Interviewer: The target is an antibiotic biosynthesis monooxygenase from Acidimicrobiia, or possibly one domain of it.

Target sequence: MAESIIVTGVIDIDPDQREAAIAATHTVMEATRAEDGCELYVFSADTADQGRFYVSEQWRDQAAMDAHMASPHLAAFMGAMGEFGVKSASLTKWTGATAEKLM

Starting minibinder sequence: QEAKKKRQEKKKAKVIERFEELFEEALKKFKKAMKKVKKSKGSKKTKKKKLKKVAQKGIRNLIFLILMLLMMLLYFDNQQ

The predicted pose of the binder on its target:
Amino acid sequence: MAESIIVTGVIDIDPDQREAAIAATHTVMEATRAEDGCELYVFSADTADQGRFYVSEQWRDQAAMDAHMASPHLAAFMGAMGEFGVKSASLTKWTGATAEKLM
Amino acid sequence: QEAKKKRQEKKKAKVIERFEELFEEALKKFKKAMKKVKKSKGSKKTKKKKLKKVAQKGIRNLIFLILMLLMMLLYFDNQQ
């Protein structure tokens, strides 16, 4: 039974920067989805809160996640996000869960 | 093991190097934005207000980069 690493996050930015942030997320999602061991990587913009974003990630193992954390595209995204007036960021890593597909 | 620790230190070194570049670029952009406001047309009061806004955004960006670097270094030190 394979146990993937799940990451969930909430990021709040300056609402005026919403569209620029969306554009930056497209770049990092494309690069990250090409990484070995990336099983899911998606940013979602909150439809009611113009400055709120969610991230959902799934990694095959810790080595895959470590490579991602050291990647140049993540560093570039961090640089871009700094310009969007990040107010808060919360990321949570989940381990030890087993998956049951319902559909 | 020593091999695993060495690989993690290599990743930390790459992250530090990338953030040094990000920090230098952020400083360059901050200086350029301040210069642009100083050269712009407008009243002394309007320019002062714009300079304050640019400074606040620039400082926030730099603090964000420092905090992100610290978080990334802590990640590699022991969190896996």
């Amino acid at each position: 039974m394979a146990e993937s690493i799940i990451v969930t996050g909430v990021i709040d930015i300056d609402p005026d920067q919403r569209e620029a942030a969306i554009a930056a997320t497209h770049t990092v999602m494309e690069a990250t989805r090409a990484e070995d061991g990336c099983e899911l990587y998606v940013f979602s913009a909150d439809t009611a809160d113009q400055g709120r974003f969610y991230v959902s990630e799934q990694w095959r193992d810790q080595a895959a996640m470590d490579a991602h954390m050291a990647s140049p595209h993540l560093a570039a995204f961090m640089g871009a996000m700094g310009e969007f007036g990040v107010k808060s960021a919360s990321l949570t890593k989940w381990t030890g869960a087993t998956a049951e597909k319902l559909m | 093991q020593e091999a695993k620790k060495k690989r993690q230190e290599k990743k930390k070194a790459k992250v530090i190097e990338r953030f040094e570049e990000l920090f230098e670029e952020a400083l360059k952009k901050f200086k350029k934005a301040m210069k642009k406001v100083k050269k712009s047309k407008g009243s002394k009061k309007t320019k002062k207000k714009k300079l304050k806004k640019v400074a606040q955004k620039g400082i926030r960006n730099l603090i964000f980069l420092i905090l992100m670097l610290l978080m990334m270094l802590l990640y590699f030190d022991n969190q896996q």

Designer: Every structure and binding effect discussed here is computed, not measured.

Interviewer: Can you tell me whether asparagine in place of the binder's Arg18, with leucine in place of Tyr75, improves affinity?

Designer: Yes, predicted affinity improves. Asn18, on the first helix, keeps arginine's hydrogen bond to the backbone of target Ala70. Leu75, on the second, gives up tyrosine's hydrogen bond to target Asp66 but stays against Met65 and Met69, and its backbone bonds to Gln62 and Lys93. A nonpolar, non-aromatic side chain may suit those methionines, though the credit is shared. This becomes the running best.

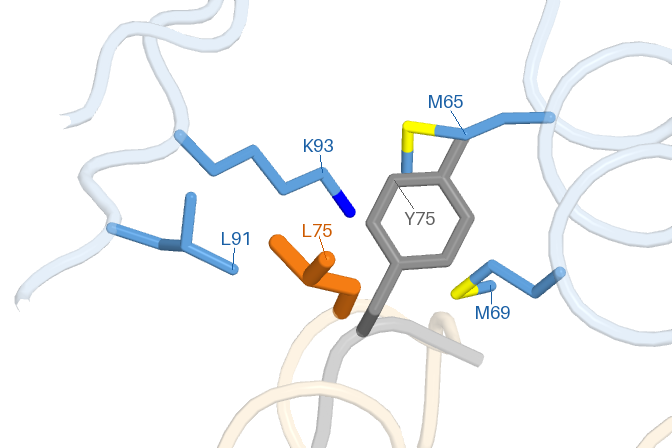
Leucine (orange) in place of Tyr75 (gray, overlaid from the earlier binder), with target Met65, Met69, Leu91 and Lys93 in blue. Throughout, dashed lines are the polar contacts of just the one model drawn; only those that persist from model to model count as bonds in the text.

Interviewer: With lysine in place of Leu22 and valine in place of Leu75, would the binder hold on more firmly?

Designer: No, far less firmly in the prediction. Lys22 rests on target Ala75, bringing charge to a nonpolar patch that leucine only grazed. Val75 retains target Met69 but loses Met65 and the backbone bonds to Gln62 and Lys93, perhaps because it is too short.

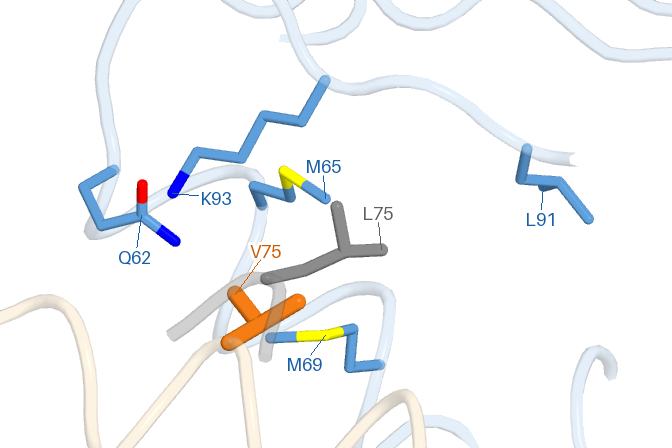
Valine in place of Leu75, near target Met65, Met69 and Lys93.

Interviewer: Do alanines in place of Lys32 and Asp77, with arginine in place of Gln79, compromise recognition?

Designer: No, predicted recognition is essentially unaffected. Lys32 and Asp77 had little or no contact to lose. Arg79, in the binder's tail, gains a salt bridge to target Asp66, but Leu75 loses its backbone bonds and Phe19 leaves target Met78. Gains and losses may cancel, and nothing is carried forward.

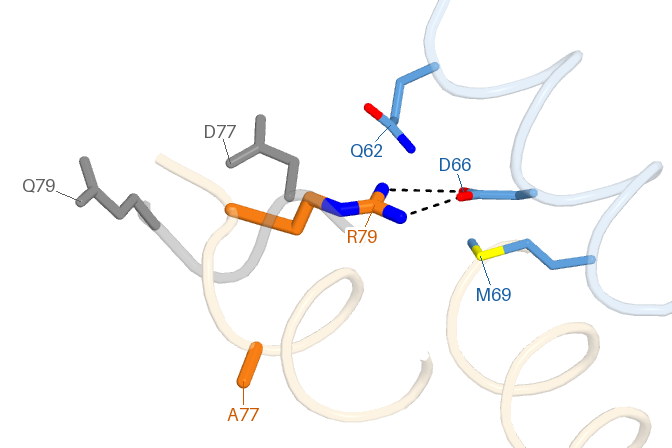
Arginine in place of Gln79 and alanine in place of Asp77, near target Gln62, Asp66 and Met69.

Interviewer: What do phenylalanine in place of Leu75 and isoleucine in place of Phe76 do to binding?

Designer: They sharply weaken predicted binding, and the binder cannot be placed reliably. Leu75 lay against target Met65 and Met69, and Phe76, just past the helix, covered Asp66 and Met69. Both replacements are hydrophobic, which suggests that shape matters here too.

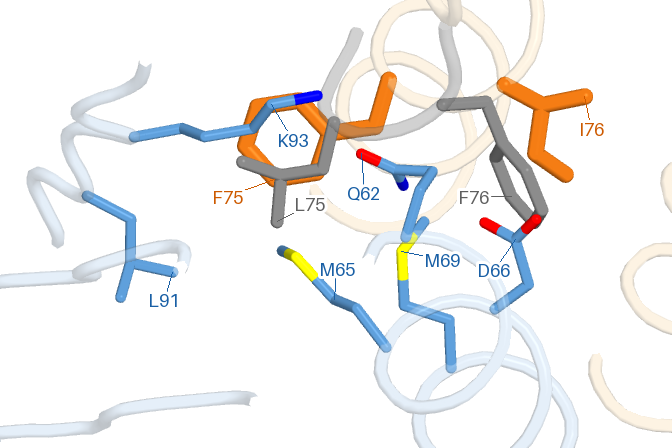
Phenylalanine in place of Leu75 and isoleucine in place of Phe76, near target Met65, Asp66 and Met69.

Interviewer: Do leucine in place of Gln8, threonine in place of Met72 and arginine in place of Gln79 undermine the running best?

Designer: Yes, severely, according to the prediction, which yields no dependable complex. Gln8 was marginal and Arg79 was tolerated earlier, so suspicion falls on Thr72. Methionine there reached target Met69 and Leu74, which a short, polar side chain probably cannot do.

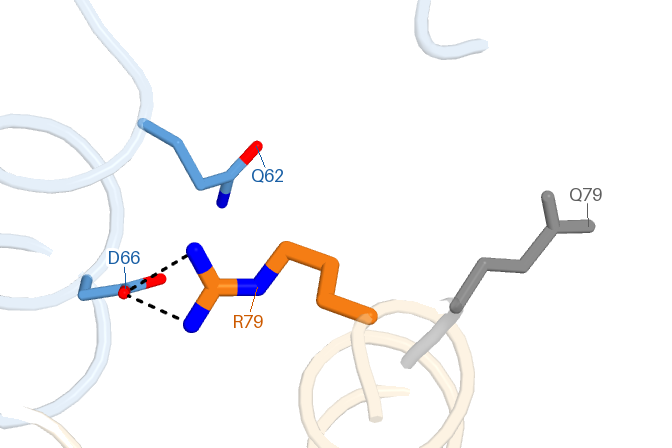
Arginine in place of Gln79, near target Gln62 and Asp66.

Interviewer: Does affinity improve with tryptophan in place of Lys14, histidine in place of Lys29 and glutamine in place of Met68?

Designer: No, predicted affinity drops steeply, and the binding arrangement becomes uncertain. Lys14 lay on target Ala70, Lys29 formed a salt bridge with Glu83, and Met68 met Met78. Added bulk, lost charge or a polar amide in a hydrophobic contact could each be responsible.

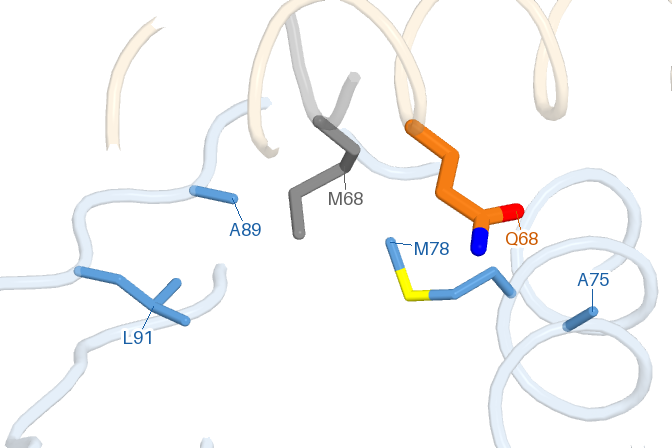
Glutamine in place of Met68, near target Ala75, Met78 and Leu91.

Interviewer: Would alanine in place of Gln8 and tryptophan in place of Leu22 give a firmer hold?

Designer: No, the expected hold is much weaker, with no trustworthy placement. Neither original residue made much contact. Leu22 does face target Ala75, Met78 and Gly79, however, and there may be no room for tryptophan's large ring against that helix.

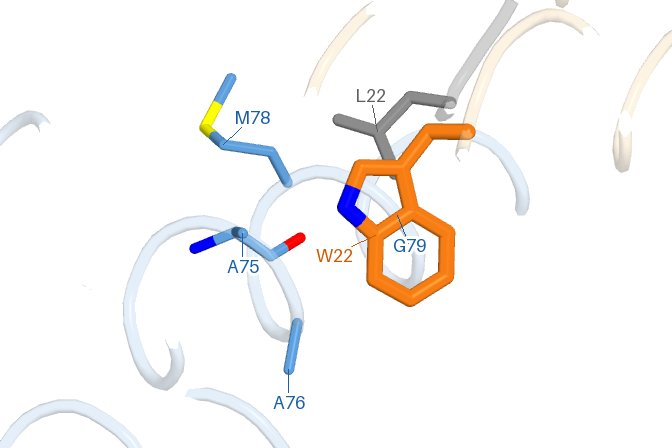
Tryptophan in place of Leu22, near target Ala75, Met78 and Gly79.

Interviewer: Is recognition compromised by arginine in place of Lys6, tyrosine in place of Phe19 and leucine in place of Phe76?

Designer: Yes, the prediction has it badly compromised. Position 6 stays out of contact, Tyr19 keeps target Met78 and adds Ala75, and Leu76 keeps Asp66 and Met69. Elsewhere, binder Val15 leaves target Met69 and Leu75 loses its bond to Gln62, while Lys11 gains a salt bridge to Asp66. These mixed changes don't explain so large a loss.

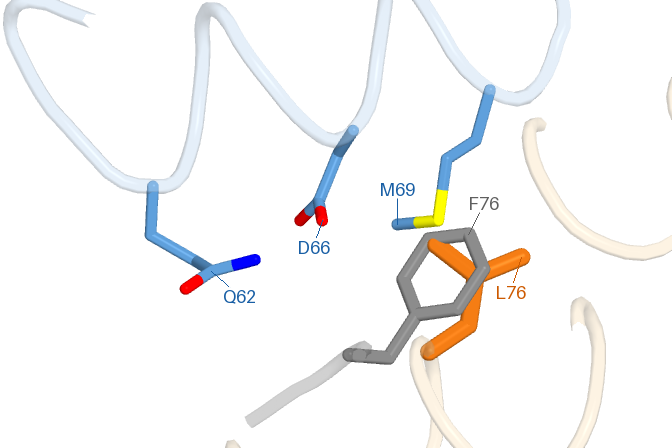
Leucine in place of Phe76, near target Gln62, Asp66 and Met69.

Interviewer: How do glutamine in place of Phe64 and glutamate in place of Leu65 affect binding?

Designer: They greatly weaken computed binding, leaving the binder's position unresolved. Phe64, midway along the second helix, covered target Met78, Met81, Gly82 and Val86, while Leu65 just brushed Met78. Polar replacements probably suit that greasy surface poorly, and glutamate may also be repelled by target Glu83.

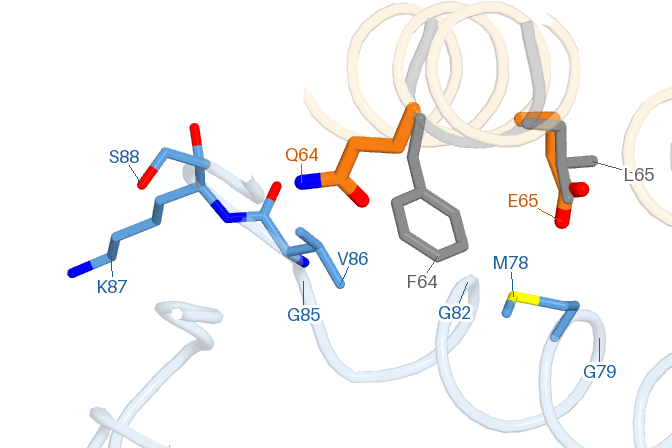
Glutamine in place of Phe64 and glutamate in place of Leu65, near target Met78, Gly82 and Val86.

Interviewer: Do tyrosine in place of Lys57 and lysine in place of Leu75 undercut what the running best does well?

Designer: Yes, heavily, and no convincing complex is predicted. Lys57 only skimmed target Glu83. The likelier cause is Lys75, which would put a positive charge among the target's methionines and close to its Lys93.

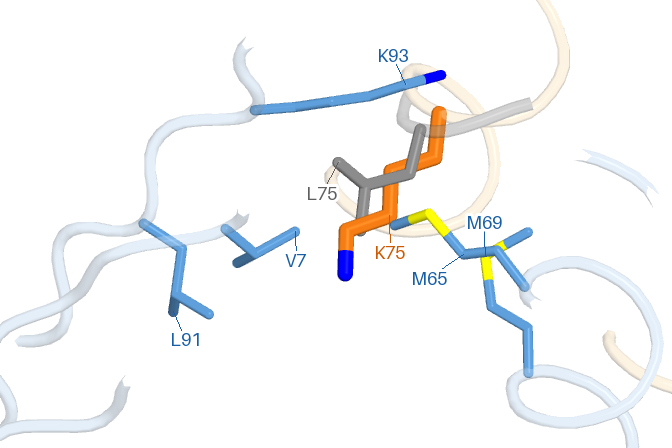
Lysine in place of Leu75, near target Met65, Met69, Leu91 and Lys93.

Interviewer: Can you tell me whether asparagine in place of Gln8 and tyrosine in place of Met71 raise affinity?

Designer: No, predicted affinity drops. Position 8 remains peripheral. Met71 lay against Ser90 and Leu91 on a target strand, whereas tyrosine hardly reaches Leu91. A flexible chain may follow that surface better than a rigid ring.

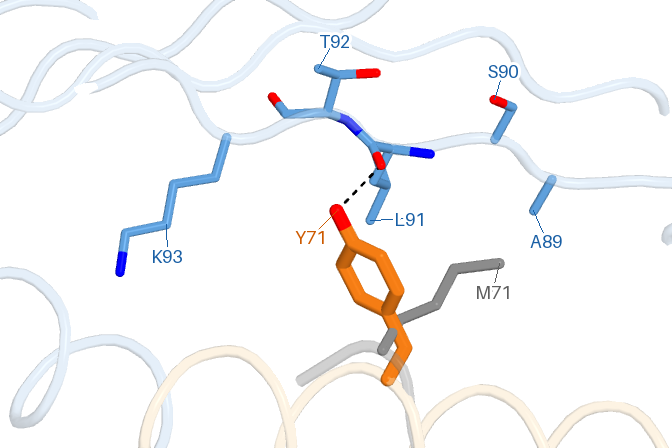
Tyrosine in place of Met71, near target Ser90 and Leu91.

Interviewer: Would the binder hold more firmly with glutamine in place of Asn61, tyrosine in place of Leu65 and methionine in place of Leu75?

Designer: Yes, more firmly in the prediction. Gln61, longer than asparagine, keeps target Gly82 and adds a hydrogen bond to Glu83. Tyr65 lies over target Gly79 and Gly82 and hydrogen-bonds to the Gly79 backbone; glycines, lacking side chains, leave room for a ring. Met75 keeps leucine's backbone bonds and methionine contacts, and now meets target Leu91. Any of them could contribute, and all enter the new running best.

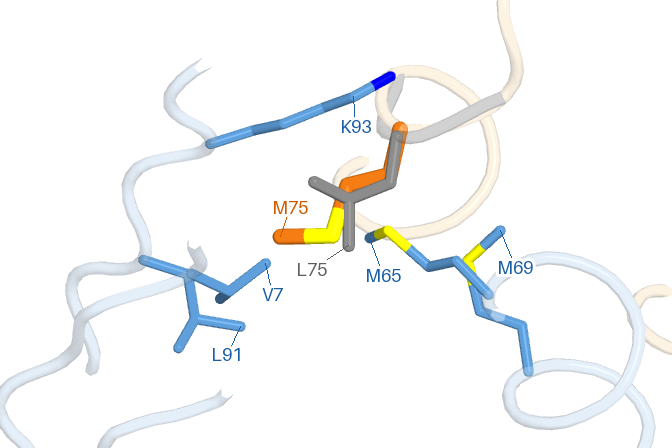
Methionine in place of Leu75, near target Met65, Met69, Leu91 and Lys93.

Interviewer: Do tyrosine in place of Phe64 and phenylalanine in place of Met68 compromise recognition?

Designer: Yes, modelled recognition suffers. Tyr64 keeps target Gly82 and Val86 but trades Met81 for Met78, which Phe68 touches just as methionine did. The hydroxyl or the extra ring may fit less comfortably, though the contacts don't settle it.

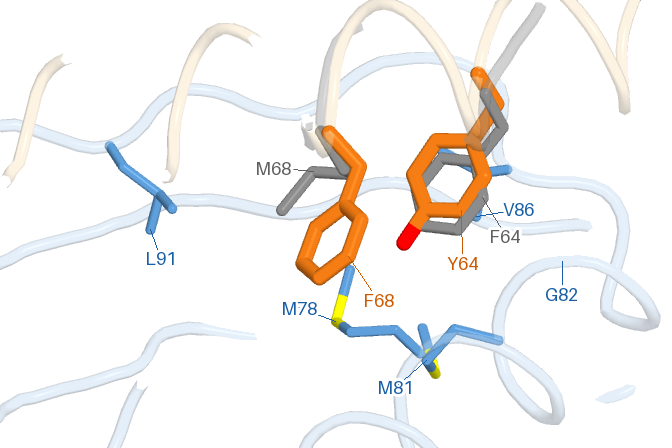
Tyrosine in place of Phe64 and phenylalanine in place of Met68, near target Met78, Met81, Gly82 and Val86.

Interviewer: What happens to binding with arginine in place of Lys11, lysine in place of Arg60 and glutamate in place of Tyr65?

Designer: It is predicted to weaken. Arg11 keeps lysine's contacts with target Asp66, Ala67 and Ala70, and position 60 loses only a faint touch. Glu65 gives up the ring's packing on the target glycines and the bond to Gly79, and Gln61 lets go of target Glu83. Losing tyrosine seems the likeliest cause.

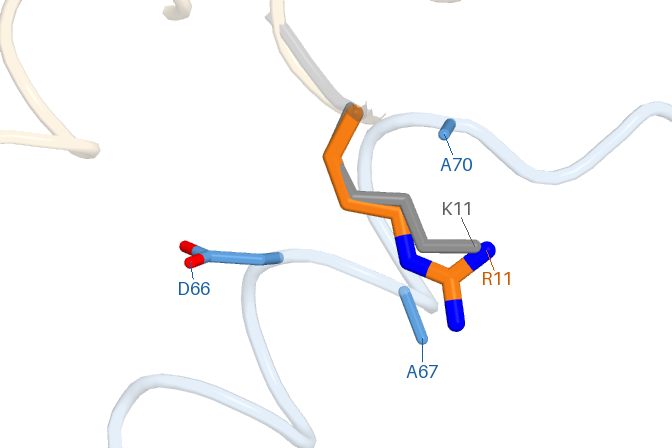
Arginine in place of Lys11, near target Asp66, Ala67 and Ala70.

Interviewer: Do glutamine in place of Lys14, alanine in place of Leu22 and tyrosine in place of Met75 undermine the running best?

Designer: Yes, predicted binding falls a long way, and the binder shifts. Gln14 scarcely meets target Ala70, and Ala22 loses Met78. Tyr75 hydrogen-bonds to target Gln62 and Asp66, as in the starting design, but loses Leu91 and Lys93. Binder Lys11 and Val15 also shed contacts, so the first helix may be less well seated.

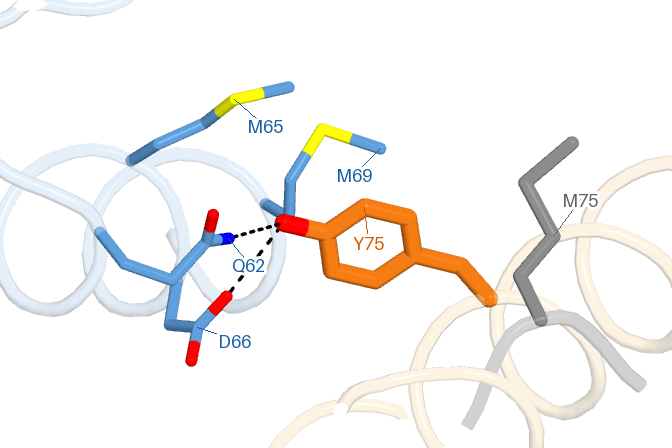
Tyrosine in place of Met75, with the earlier binder overlaid, near target Gln62, Met65, Asp66 and Met69.

Interviewer: Is affinity improved by histidine in place of Lys14, arginine in place of Val15 and alanine in place of Arg60?

Designer: No, expected affinity plunges, and the prediction cannot seat the binder with confidence. Arg60 was marginal, but Lys14 touched target Ala70 and Val15 nestled against Met69 and Ala70. A long, charged arginine plausibly cannot fit valine's small space.

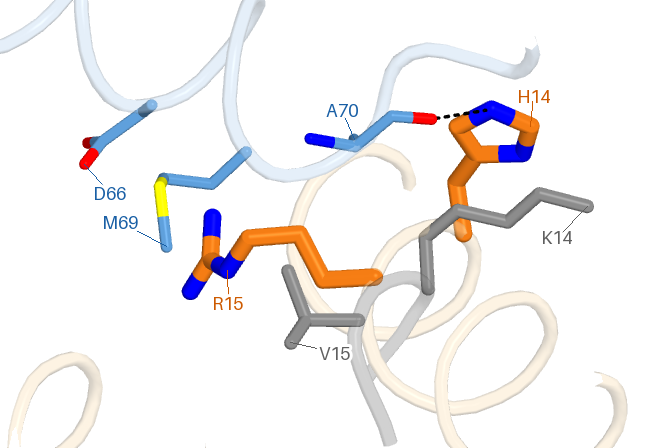
Arginine in place of Val15 and histidine in place of Lys14, near target Asp66, Met69 and Ala70.

Interviewer: Would phenylalanine in place of Asn18 and histidine in place of Phe76 tighten the hold?

Designer: No, the predicted hold is far looser, and the docking is unreliable. Phenylalanine's side chain cannot reproduce asparagine's hydrogen bond to target Ala70, and histidine offers Met69 a smaller, more polar ring. Either could matter.

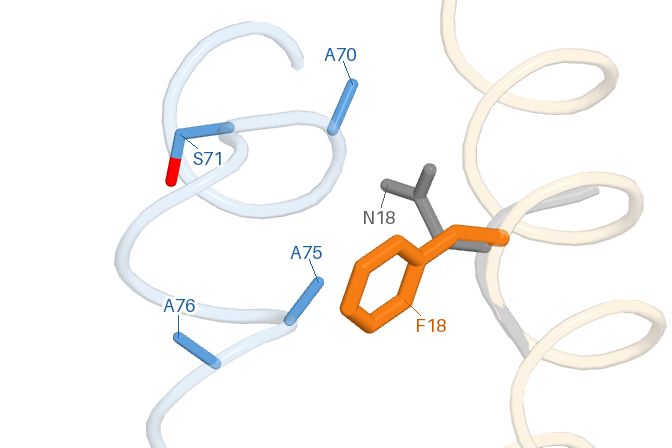
Phenylalanine in place of Asn18, near target Ala70, Ser71 and Ala75.

Interviewer: Which candidate comes out best overall?

Designer: The one carrying Asn18, Gln61, Tyr65 and Met75. It has a confidently modelled interface and is predicted to bind far better than the starting design.

Its sequence is: QEAKKKRQEKKKAKVIENFEELFEEALKKFKKAMKKVKKSKGSKKTKKKKLKKVAQKGIRQLIFYILMLLMMLLMFDNQQ

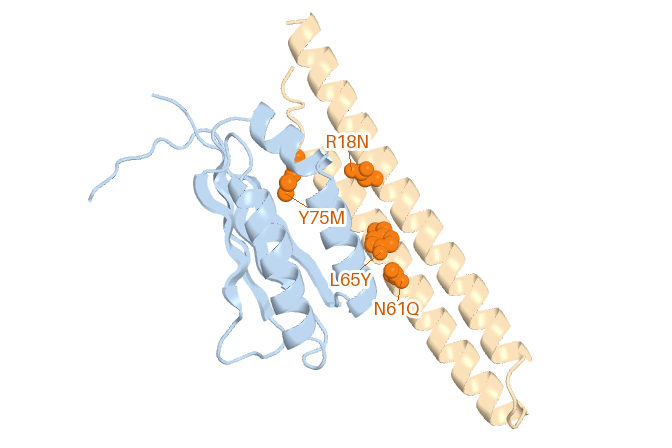
The final complex, with the target pale blue, the binder pale orange and side chains that differ from the start as orange spheres.

Interviewer: What does this target want from a binder?

Designer: The predictions favor a hydrophobic core along the target's methionines. On the binder, that means Phe64 over target Met81 and Val86; Phe19, Leu22 and Met68 against Met78; Val15, Met72 and Phe76 against Met69; and flexible Met71 against Leu91. Binder position 75 does best with methionine or leucine, and position 65 with tyrosine over the target glycines.

Around that core, they favor a hydrogen-bond donor at binder position 18 for the backbone of target Ala70, with the binder's Lys11 and Lys14 lying alongside, and its Lys29 and Gln61 facing target Glu83.

They disfavor charged or polar side chains in the core, shortening at binder positions 22, 72 or 75, new rings at 14, 18, 22, 68, 71 or 75, and replacing Phe76. An added salt bridge from the tail brings no predicted net gain. Since every candidate combines substitutions, each single-position preference remains an inference.